Target, lysyl-tRNA ligase from Halobacteria (possibly a single domain): MTDLPDAEFDDDTGRALDELADVVEAGHGGEAIQSEIFETAREHDLDPGDLFTAGYRLFFDTDQGPKLGPFLAELDREFVVRRLRREG

Starting nanobody (VHH), numbered sequentially rather than by an antibody scheme: QVQLVESGGGLVQPGGSLRLSCAASGFTFDNYVMAWFRQAPGKEREGVSWLLSSTDYETYVDSVKDRFTISRHNANNTVYLQMNMLKPEDTAIYYCAAFDLAKRKVRRYAITYWGQGTQVTVSS

Structure prediction before any mutation:
């Protein structure tokens, strides 16, 4: 199996992940989280695919995964917030 | 030591069915995401289905939705992929994967385990 590089994100992607963490912390459901990924990418003039890939790197150590919003809503909220903020 | 061993692959005609098994050892399924991936010749490996062990939440890529079913049987520590209405496009090596969300390697956020793969061939 091919190892991916360590997950390091540029400043724009990092800020987008922090914003997504705030959405999750506020208690939104999986479809709202999914929609926020697209909105956050648009607001930061990022390709939504890059933000999805960042999420997959954080939770799966892969560059792909399941529909991310609904999946994150199934996990412990505090864990998701910490991981999105790259705090643990 | 964590090991994942796939079985159940083979040659099948279009419209047929196969059930893949992934026998896991070295851990129990608590707090893992179990998954199936596949890789066709000359293509990148792609995800197929995911099962969150703690809640039994299951999800699929659109191309296999309503044809494939992921499941688990904790008594024998095995994950299954039931594949129905198989198409030539489903031809690939299928890999079982486990994602340990609670642990991380140095410089990584998650720990991922992979099986060796089992070949599925759907021949017209």
């Amino acid at each position: 199996m091919t190892d991916l590089p360590d997950a390091e994100f540029d400043d724009d992607t990092g800020r987008a992940l922090d914003e997504l963490a705030d959405v999750v912390e506020a208690g939104h459901g999986g479809e709202a989280i999914q929609s926020e990924i697209f909105e956050t990418a648009r607001e930061h003039d990022l390709d939504p695919g890059d933000l999805f890939t960042a999420g997959y790197r954080l939770f799966f150590d892969t560059d792909q995964g399941p529909k991310l919003g609904p999946f994150l809503a199934e996990l412990d909220r505090e864990f998701v917030v910490r991981r999105l903020r790259r705090e643990g | 030591q964590v090991q994942l061993v796939e079985s159940g692959g083979g040659l099948v005609q279009p419209g047929g069915s196969l059930r893949l098994s992934c026998a896991a050892s070295g851990f129990t399924f608590d707090n893992y995401v179990m998954a199936w991936f596949r890789q066709a010749p000359g293509k990148e490996r792609e995800g197929v289905s995911w099962l969150l062990s703690s809640t039994d939440y299951e999800t699929y890529v659109d191309s296999v939705k309503d044809r494939f079913t992921i499941s688990r049987h904790n008594a024998n520590n095995t994950v299954y992929l039931q594949m129905n209405m198989l198409k030539p496009e489903d031809t690939a090596i299928y890999y079982c994967a486990a994602f340990d969300l609670a642990k991380r390697k140095v410089r990584r956020y998650a720990i991922t385990y992979w099986g060796q793969g089992t070949q599925v061939t759907v021949s017209s």

All structures and binding effects described here were predicted by computation, and none was measured.

## Step 1

The CDR3 mutations Y109→S and T112→V sharply decreased predicted affinity relative to the starting design, which remained the parent. Y109 had rested against target A7, L58, R83 and R86, with a backbone hydrogen bond to R83, and T112 had hydrogen-bonded to the target's F60 backbone. The variant bound differently: S109 only grazed target D3, and V112 lay against target T2 and L4. Losing both a ring and a hydrogen bond may have unseated CDR3.

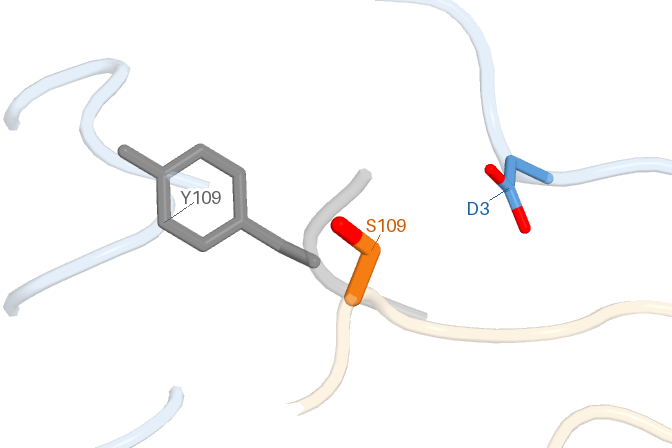
Y109→S near target D3, with the old binder laid onto the new pose (old side chain gray, new orange, target residues blue). The close-ups each come from a single predicted structure, whose polar contacts are dashed; only those that persist from model to model count as bonds in the text.

## Step 2

Y57→G in CDR2, combined with Y109→S, was far inferior to the parent by the score. The variant could not be placed reliably on the target. Y57 had covered target F71 and E74, so the pair removed an aromatic contact from each of two loops, probably leaving too little to hold the binder in position.

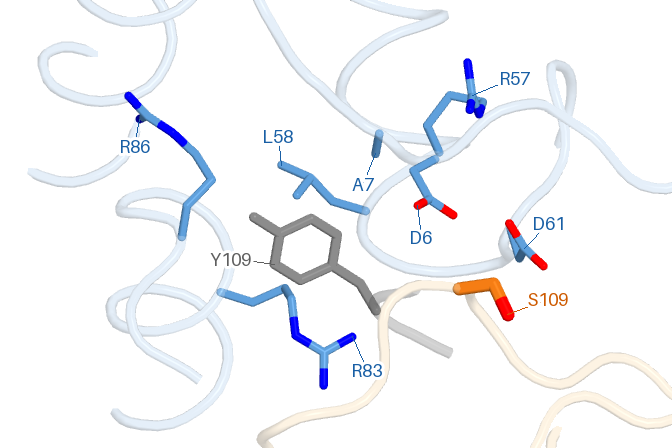
Y109→S beside target L58, R83 and R86, with the variant laid onto the parent's pose.

## Step 3

Predicted affinity decreased with F99→L and T112→P, both in CDR3, and the binder moved on the target. F99 had contacted target F60 and T62, whereas leucine reached only F60. P112 lay against target D61 but lost the hydrogen bond to the F60 backbone. Proline has neither a hydroxyl nor an amide hydrogen to donate, which may have contributed.

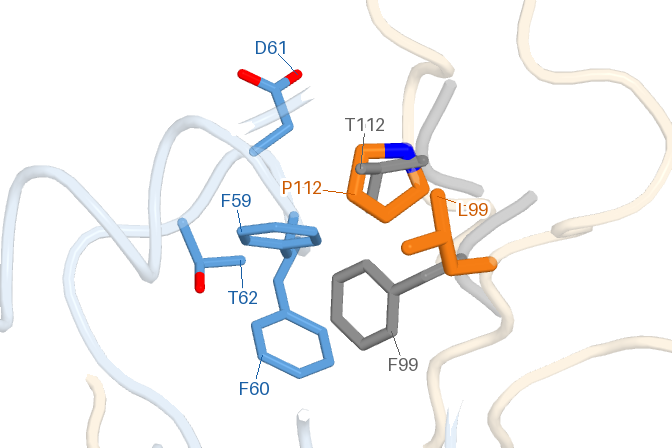
F99→L and T112→P with target F59, F60, D61 and T62.

## Step 4

L52→F in CDR2 and Y109→F in CDR3 gave a much inferior score, with no dependable binding geometry. L52 had sat against target E74 and L75, where a rigid ring might have been too bulky. At binder position 109 only a hydroxyl was removed, but the two effects could not be separated.

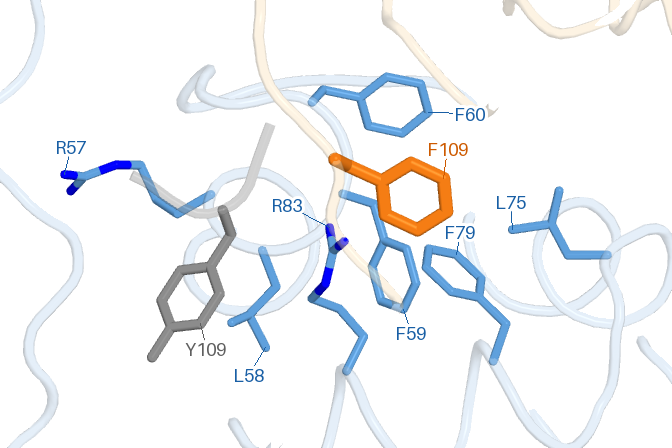
Y109→F near target R57, L58 and R83, with the variant laid onto the parent's pose.

## Step 5

With V33→W in CDR1 and R108→L in CDR3, predicted affinity fell. The binder's position changed, and W33 contacted target F71 and L75 where valine had contacted F60 and F71. R108 had formed salt bridges to target D6 and D61 and a hydrogen bond to the L4 backbone, despite lying near the like-charged R57. Leucine instead settled against target F79, R82 and R83. Its new contacts may not have compensated for the lost charge pairs.

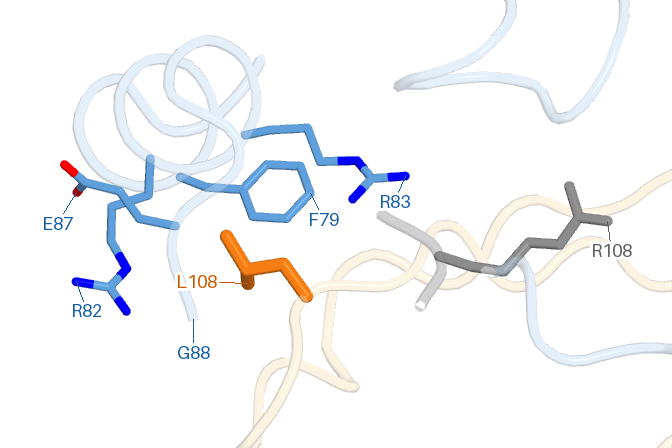
R108→L with target F79, R82 and R83, with the old binder laid onto the new pose.

## Step 6

L52→A together with F99→V was superior by the score, and this variant became the parent. A52 touched target F71 in place of E74 and L75, while V99 kept target F60 but gave up T62. Binder W50 gained contacts with target F60 and F71, and binder T55 hydrogen-bonded to the E74 backbone. Binder V33 lost its contact with F60, and R108 its salt bridge to D6. The two smaller side chains may have let CDR2 settle more closely against the target's aromatic rings.

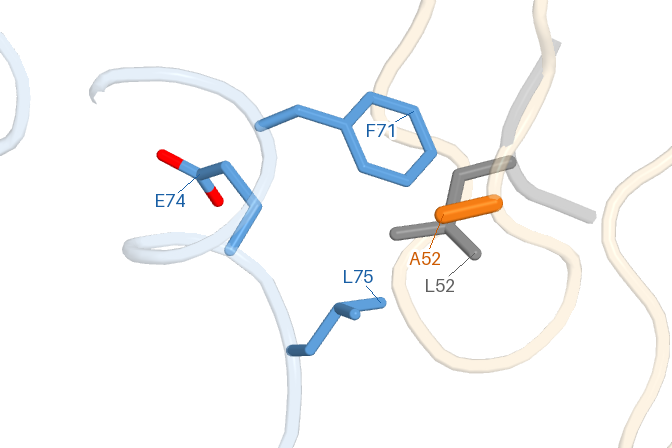
L52→A with target F71, E74 and L75.

## Step 7

A large decrease in predicted affinity followed Y57→N in CDR2 and A110→W in CDR3, and the binder's placement became uncertain. Asparagine could hardly have covered target P70, F71 and E74 as Y57 had. A110 had lain just at the edge of contact with target residues L58 to D61 and R83, possibly in a space too tight for tryptophan.

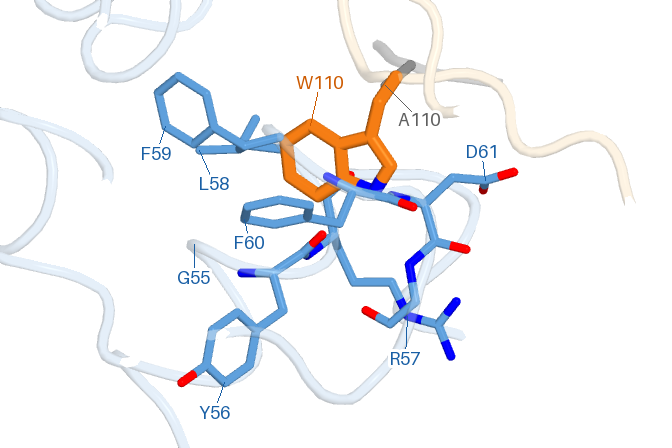
A110→W beside target residues G55 to T62, with the variant laid onto the parent's pose.

## Step 8

The variant carrying W50→N in CDR2 and T112→Q in CDR3 scored far below the parent and yielded no trustworthy complex. W50 had spanned target F60, G65, P66 and F71, a largely nonpolar surface poorly suited to a small amide. T112 had hydrogen-bonded to target F60 and D61, an arrangement that the longer glutamine might not have reproduced.

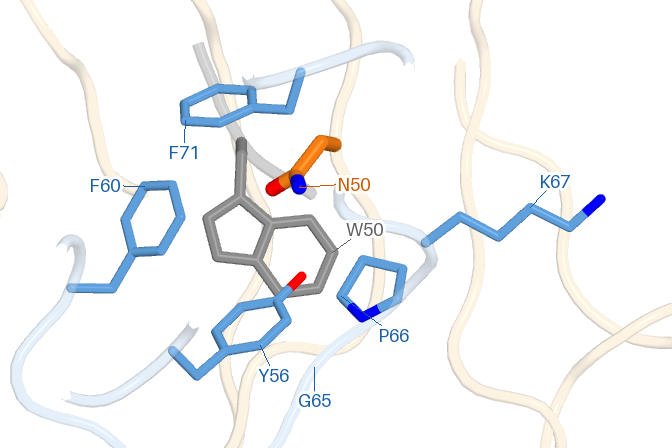
W50→N with target F60, G65, P66 and F71.

## Step 9

Y57→H and the CDR3 mutation L101→F lowered predicted affinity greatly, leaving the binding mode unresolved. Histidine offered a smaller, more polar ring to target P70, F71 and E74. L101 had fitted against target F59 and F79, with a backbone hydrogen bond to R83, and phenylalanine may have crowded that site.

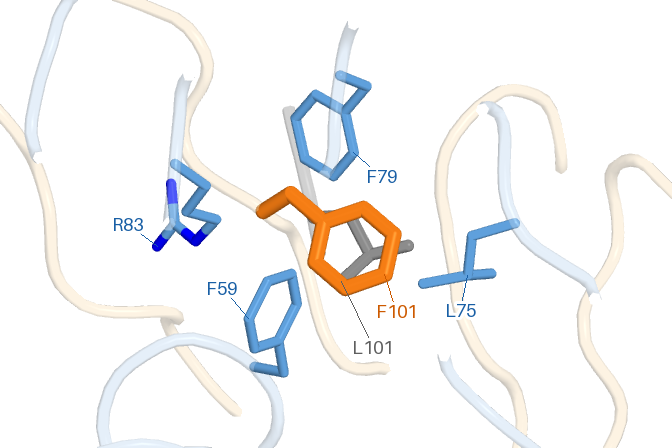
L101→F with target F59, L75, F79 and R83.

## Step 10

Predicted affinity increased with A52→I in CDR2 and R104→N in CDR3, and both were carried forward in a new parent. Isoleucine kept alanine's contact with target F71 and added E74 and L75, suggesting a better fill of that surface. Binder position 104 stayed peripheral, its faint contact moving from target E87 and G88 to R82. Nearby, binder K103 gained target F79, and R108 engaged R83 and R86, so a rearranged CDR3 may also have helped. The binder lost the T55 hydrogen bond and the contacts of Y57 with P70 and L101 with F59.

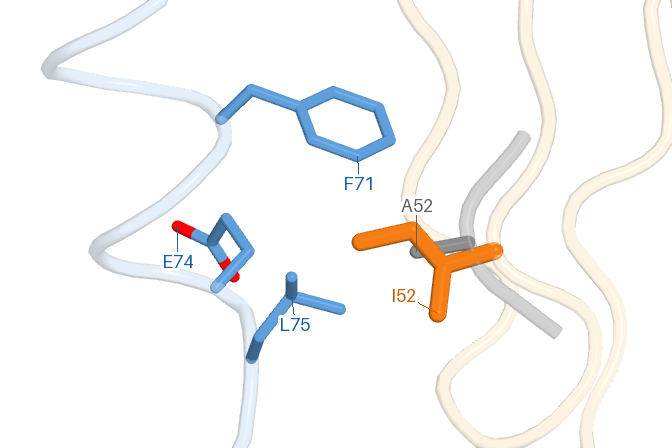
A52→I with target F71, E74 and L75.

## Step 11

Pairing I52→A with I111→F in CDR3 made the design far inferior by the score, and no reliable complex emerged. I52 had bridged target F71, E74 and L75, while I111 had only brushed target D61. Alanine had been tolerated in step 6, which cast suspicion on the bulkier F111, although the backgrounds also differed at binder position 104.

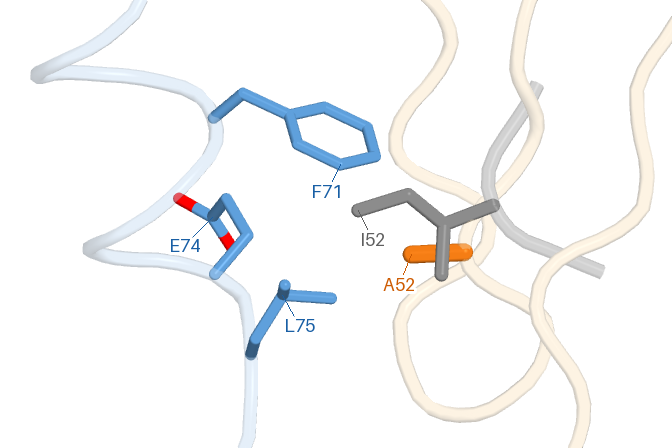
I52→A with target F71, E74 and L75.

## Step 12

L101→R and Y109→M, both in CDR3, decreased predicted affinity. R101 kept the contact with target F79 and the backbone hydrogen bond to R83, and added L75. Y109, which in this parent lay along target L4, P5 and D6, gave way to a methionine against target R57. The cost may have come from releasing that N-terminal loop or from placing a charge beside nonpolar residues.

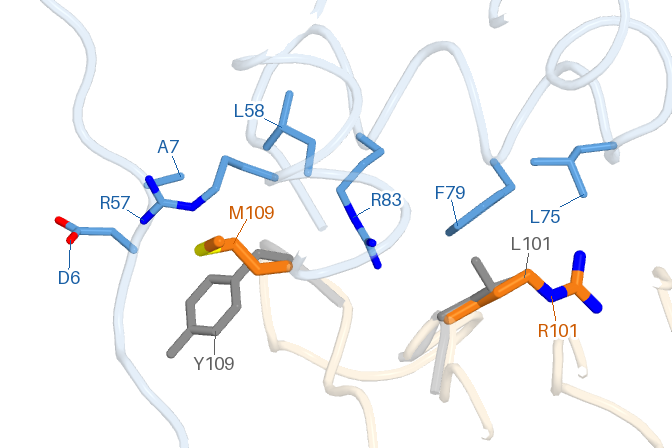
L101→R and Y109→M with target D6, R57, L75, F79 and R83.

## Step 13

The combination of L101→V and N104→D was inferior by the score. Valine still touched target F79 but lacked the backbone hydrogen bond to R83, perhaps because the shorter, branched side chain seated the loop differently. N104 had grazed target R82, yet aspartate formed no lasting contact despite its complementary charge.

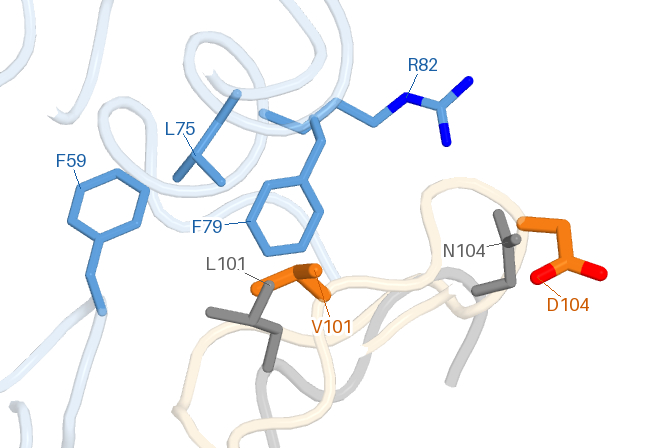
L101→V and N104→D with target F59, L75, F79 and R82.

## Step 14

Predicted affinity dropped steeply with L101→P and T112→Y, and the binder was displaced. P101 left target F79 and R83 for F60 and F71. Y112 retained a hydrogen bond to the target's F60 backbone but none of threonine's interactions with D61. Binder framework residues F37 and R45 lost their hold on target Q64, and W50 lost F60. Proline's constrained backbone or tyrosine's bulk could have driven this reorganization.

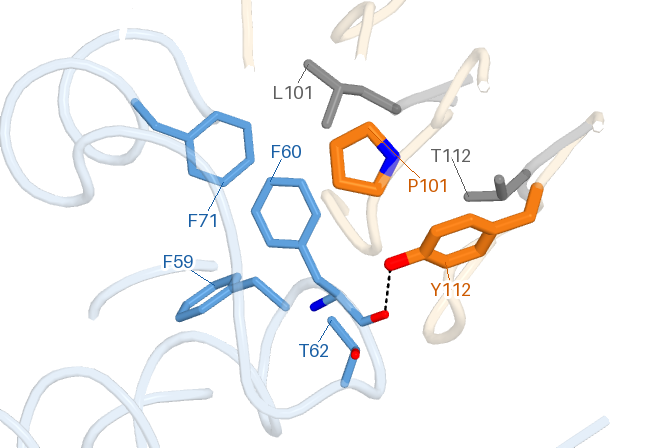
L101→P and T112→Y with target F59, F60, T62 and F71, with the old binder laid onto the new pose.

## Step 15

Y57→F with R108→F proved inferior to the parent by the score. F57 preserved the contacts with target F71 and E74. R108 had lain against target D6, R86 and E87, with a salt bridge to D6 and hydrogen bonds to R83 and R86, whereas F108 merely skimmed R83. That lost network was the likelier cause, and new contacts of binder Y109 with target F9 and L58 evidently did not offset it.

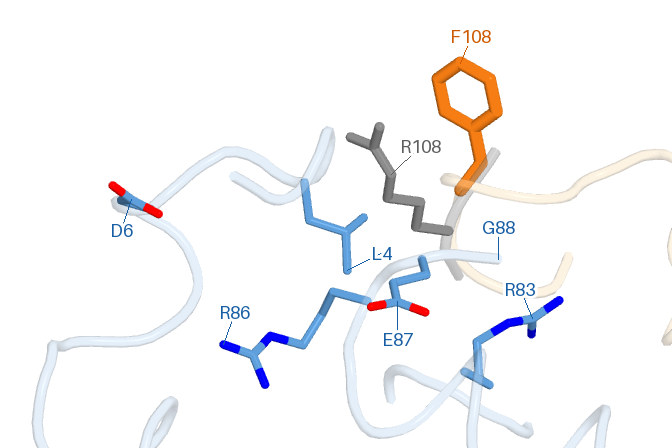
R108→F with target D6, R83, R86 and E87.

## Step 16

For L101→V and R107→Q in CDR3, predicted affinity went down. As in step 13, valine kept target F79 but lost the hydrogen bond to R83, while binder position 107 remained marginal. Binder K103 moved from target F79 to D76 and R82, R108 lost its own hydrogen bond to R83, and F37 parted from target Q64. The repeated pattern implicated valine, though it was never tested alone.

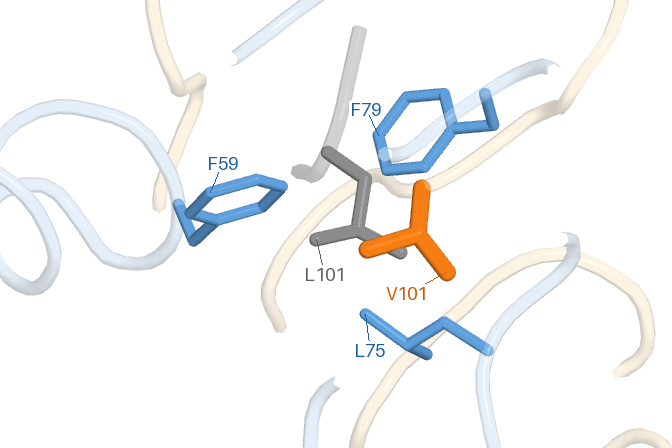
L101→V with target F59, L75 and F79.

## Step 17

V99→L and R108→E produced a large decrease in predicted affinity. Leucine contacted target F60 as valine had, but E108 lost arginine's whole network and only brushed target R83. Binder L101 gained target L75 but lost its hydrogen bond to R83, while A110 lost F59 and F37 lost Q64. Reversing the charge near the target's acidic D6 and E87 plausibly loosened CDR3.

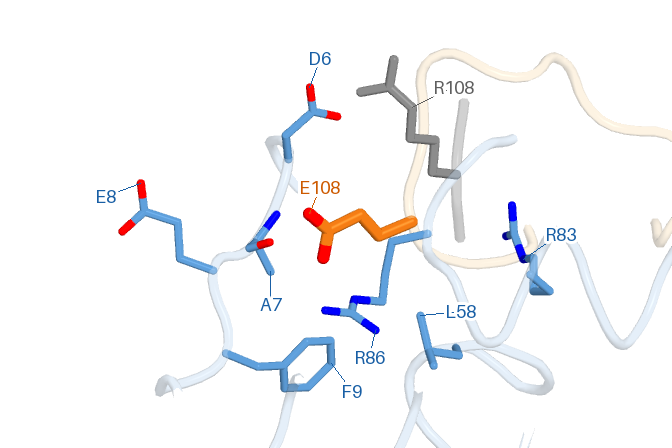
R108→E with target D6, E8, R83 and R86.

## Final design

The step 10 variant was the best overall. It carried L52→I, F99→V and R104→N, was far superior to the starting design by the score, and had a confidently predicted interface.

Final sequence: QVQLVESGGGLVQPGGSLRLSCAASGFTFDNYVMAWFRQAPGKEREGVSWLISSTDYETYVDSVKDRFTISRHNANNTVYLQMNMLKPEDTAIYYCAAVDLAKNKVRRYAITYWGQGTQVTVSS

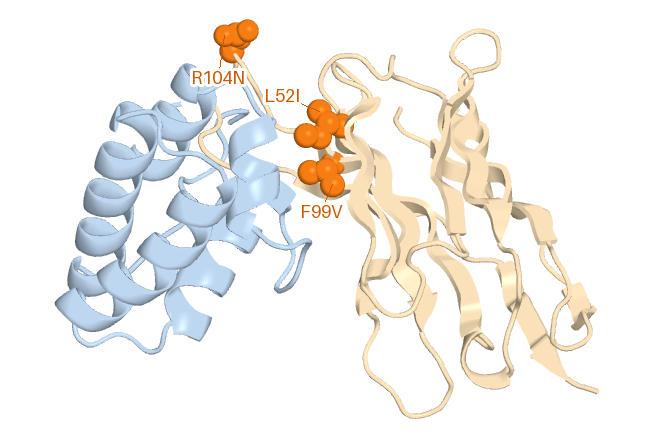
The final complex, with the target pale blue, the binder pale orange and side chains that differed from the start as orange spheres.

## What the predictions favored

Every step combined two mutations, so preferences at single positions were inferred. Across the target's helical F60, F71, E74 and L75 and its G65–P66 loop, the predictions favored nonpolar contacts of matched size. These came from aromatic W50 and Y57 in the binder, alongside compact V33, I52 and V99. Binder F37, R45 and G47 held target Q64 from the framework, the last two through backbone hydrogen bonds.

In CDR3, the favored arrangement placed leucine at 101 against target F79 and a positively charged arginine at 108 between D6 and the R83–E87 stretch. It kept tyrosine at 109 along the target's N-terminal loop, and a small alanine at 110 and threonine at 112 hydrogen-bonding along target L58 to D61.

The predictions argued against small or polar replacements for binder W50 and Y57, added aromatic bulk at 33, 52, 110 or 111, and a neutral or acidic residue at 108. Every variant that replaced binder L101, Y109 or T112 was also inferior by the score.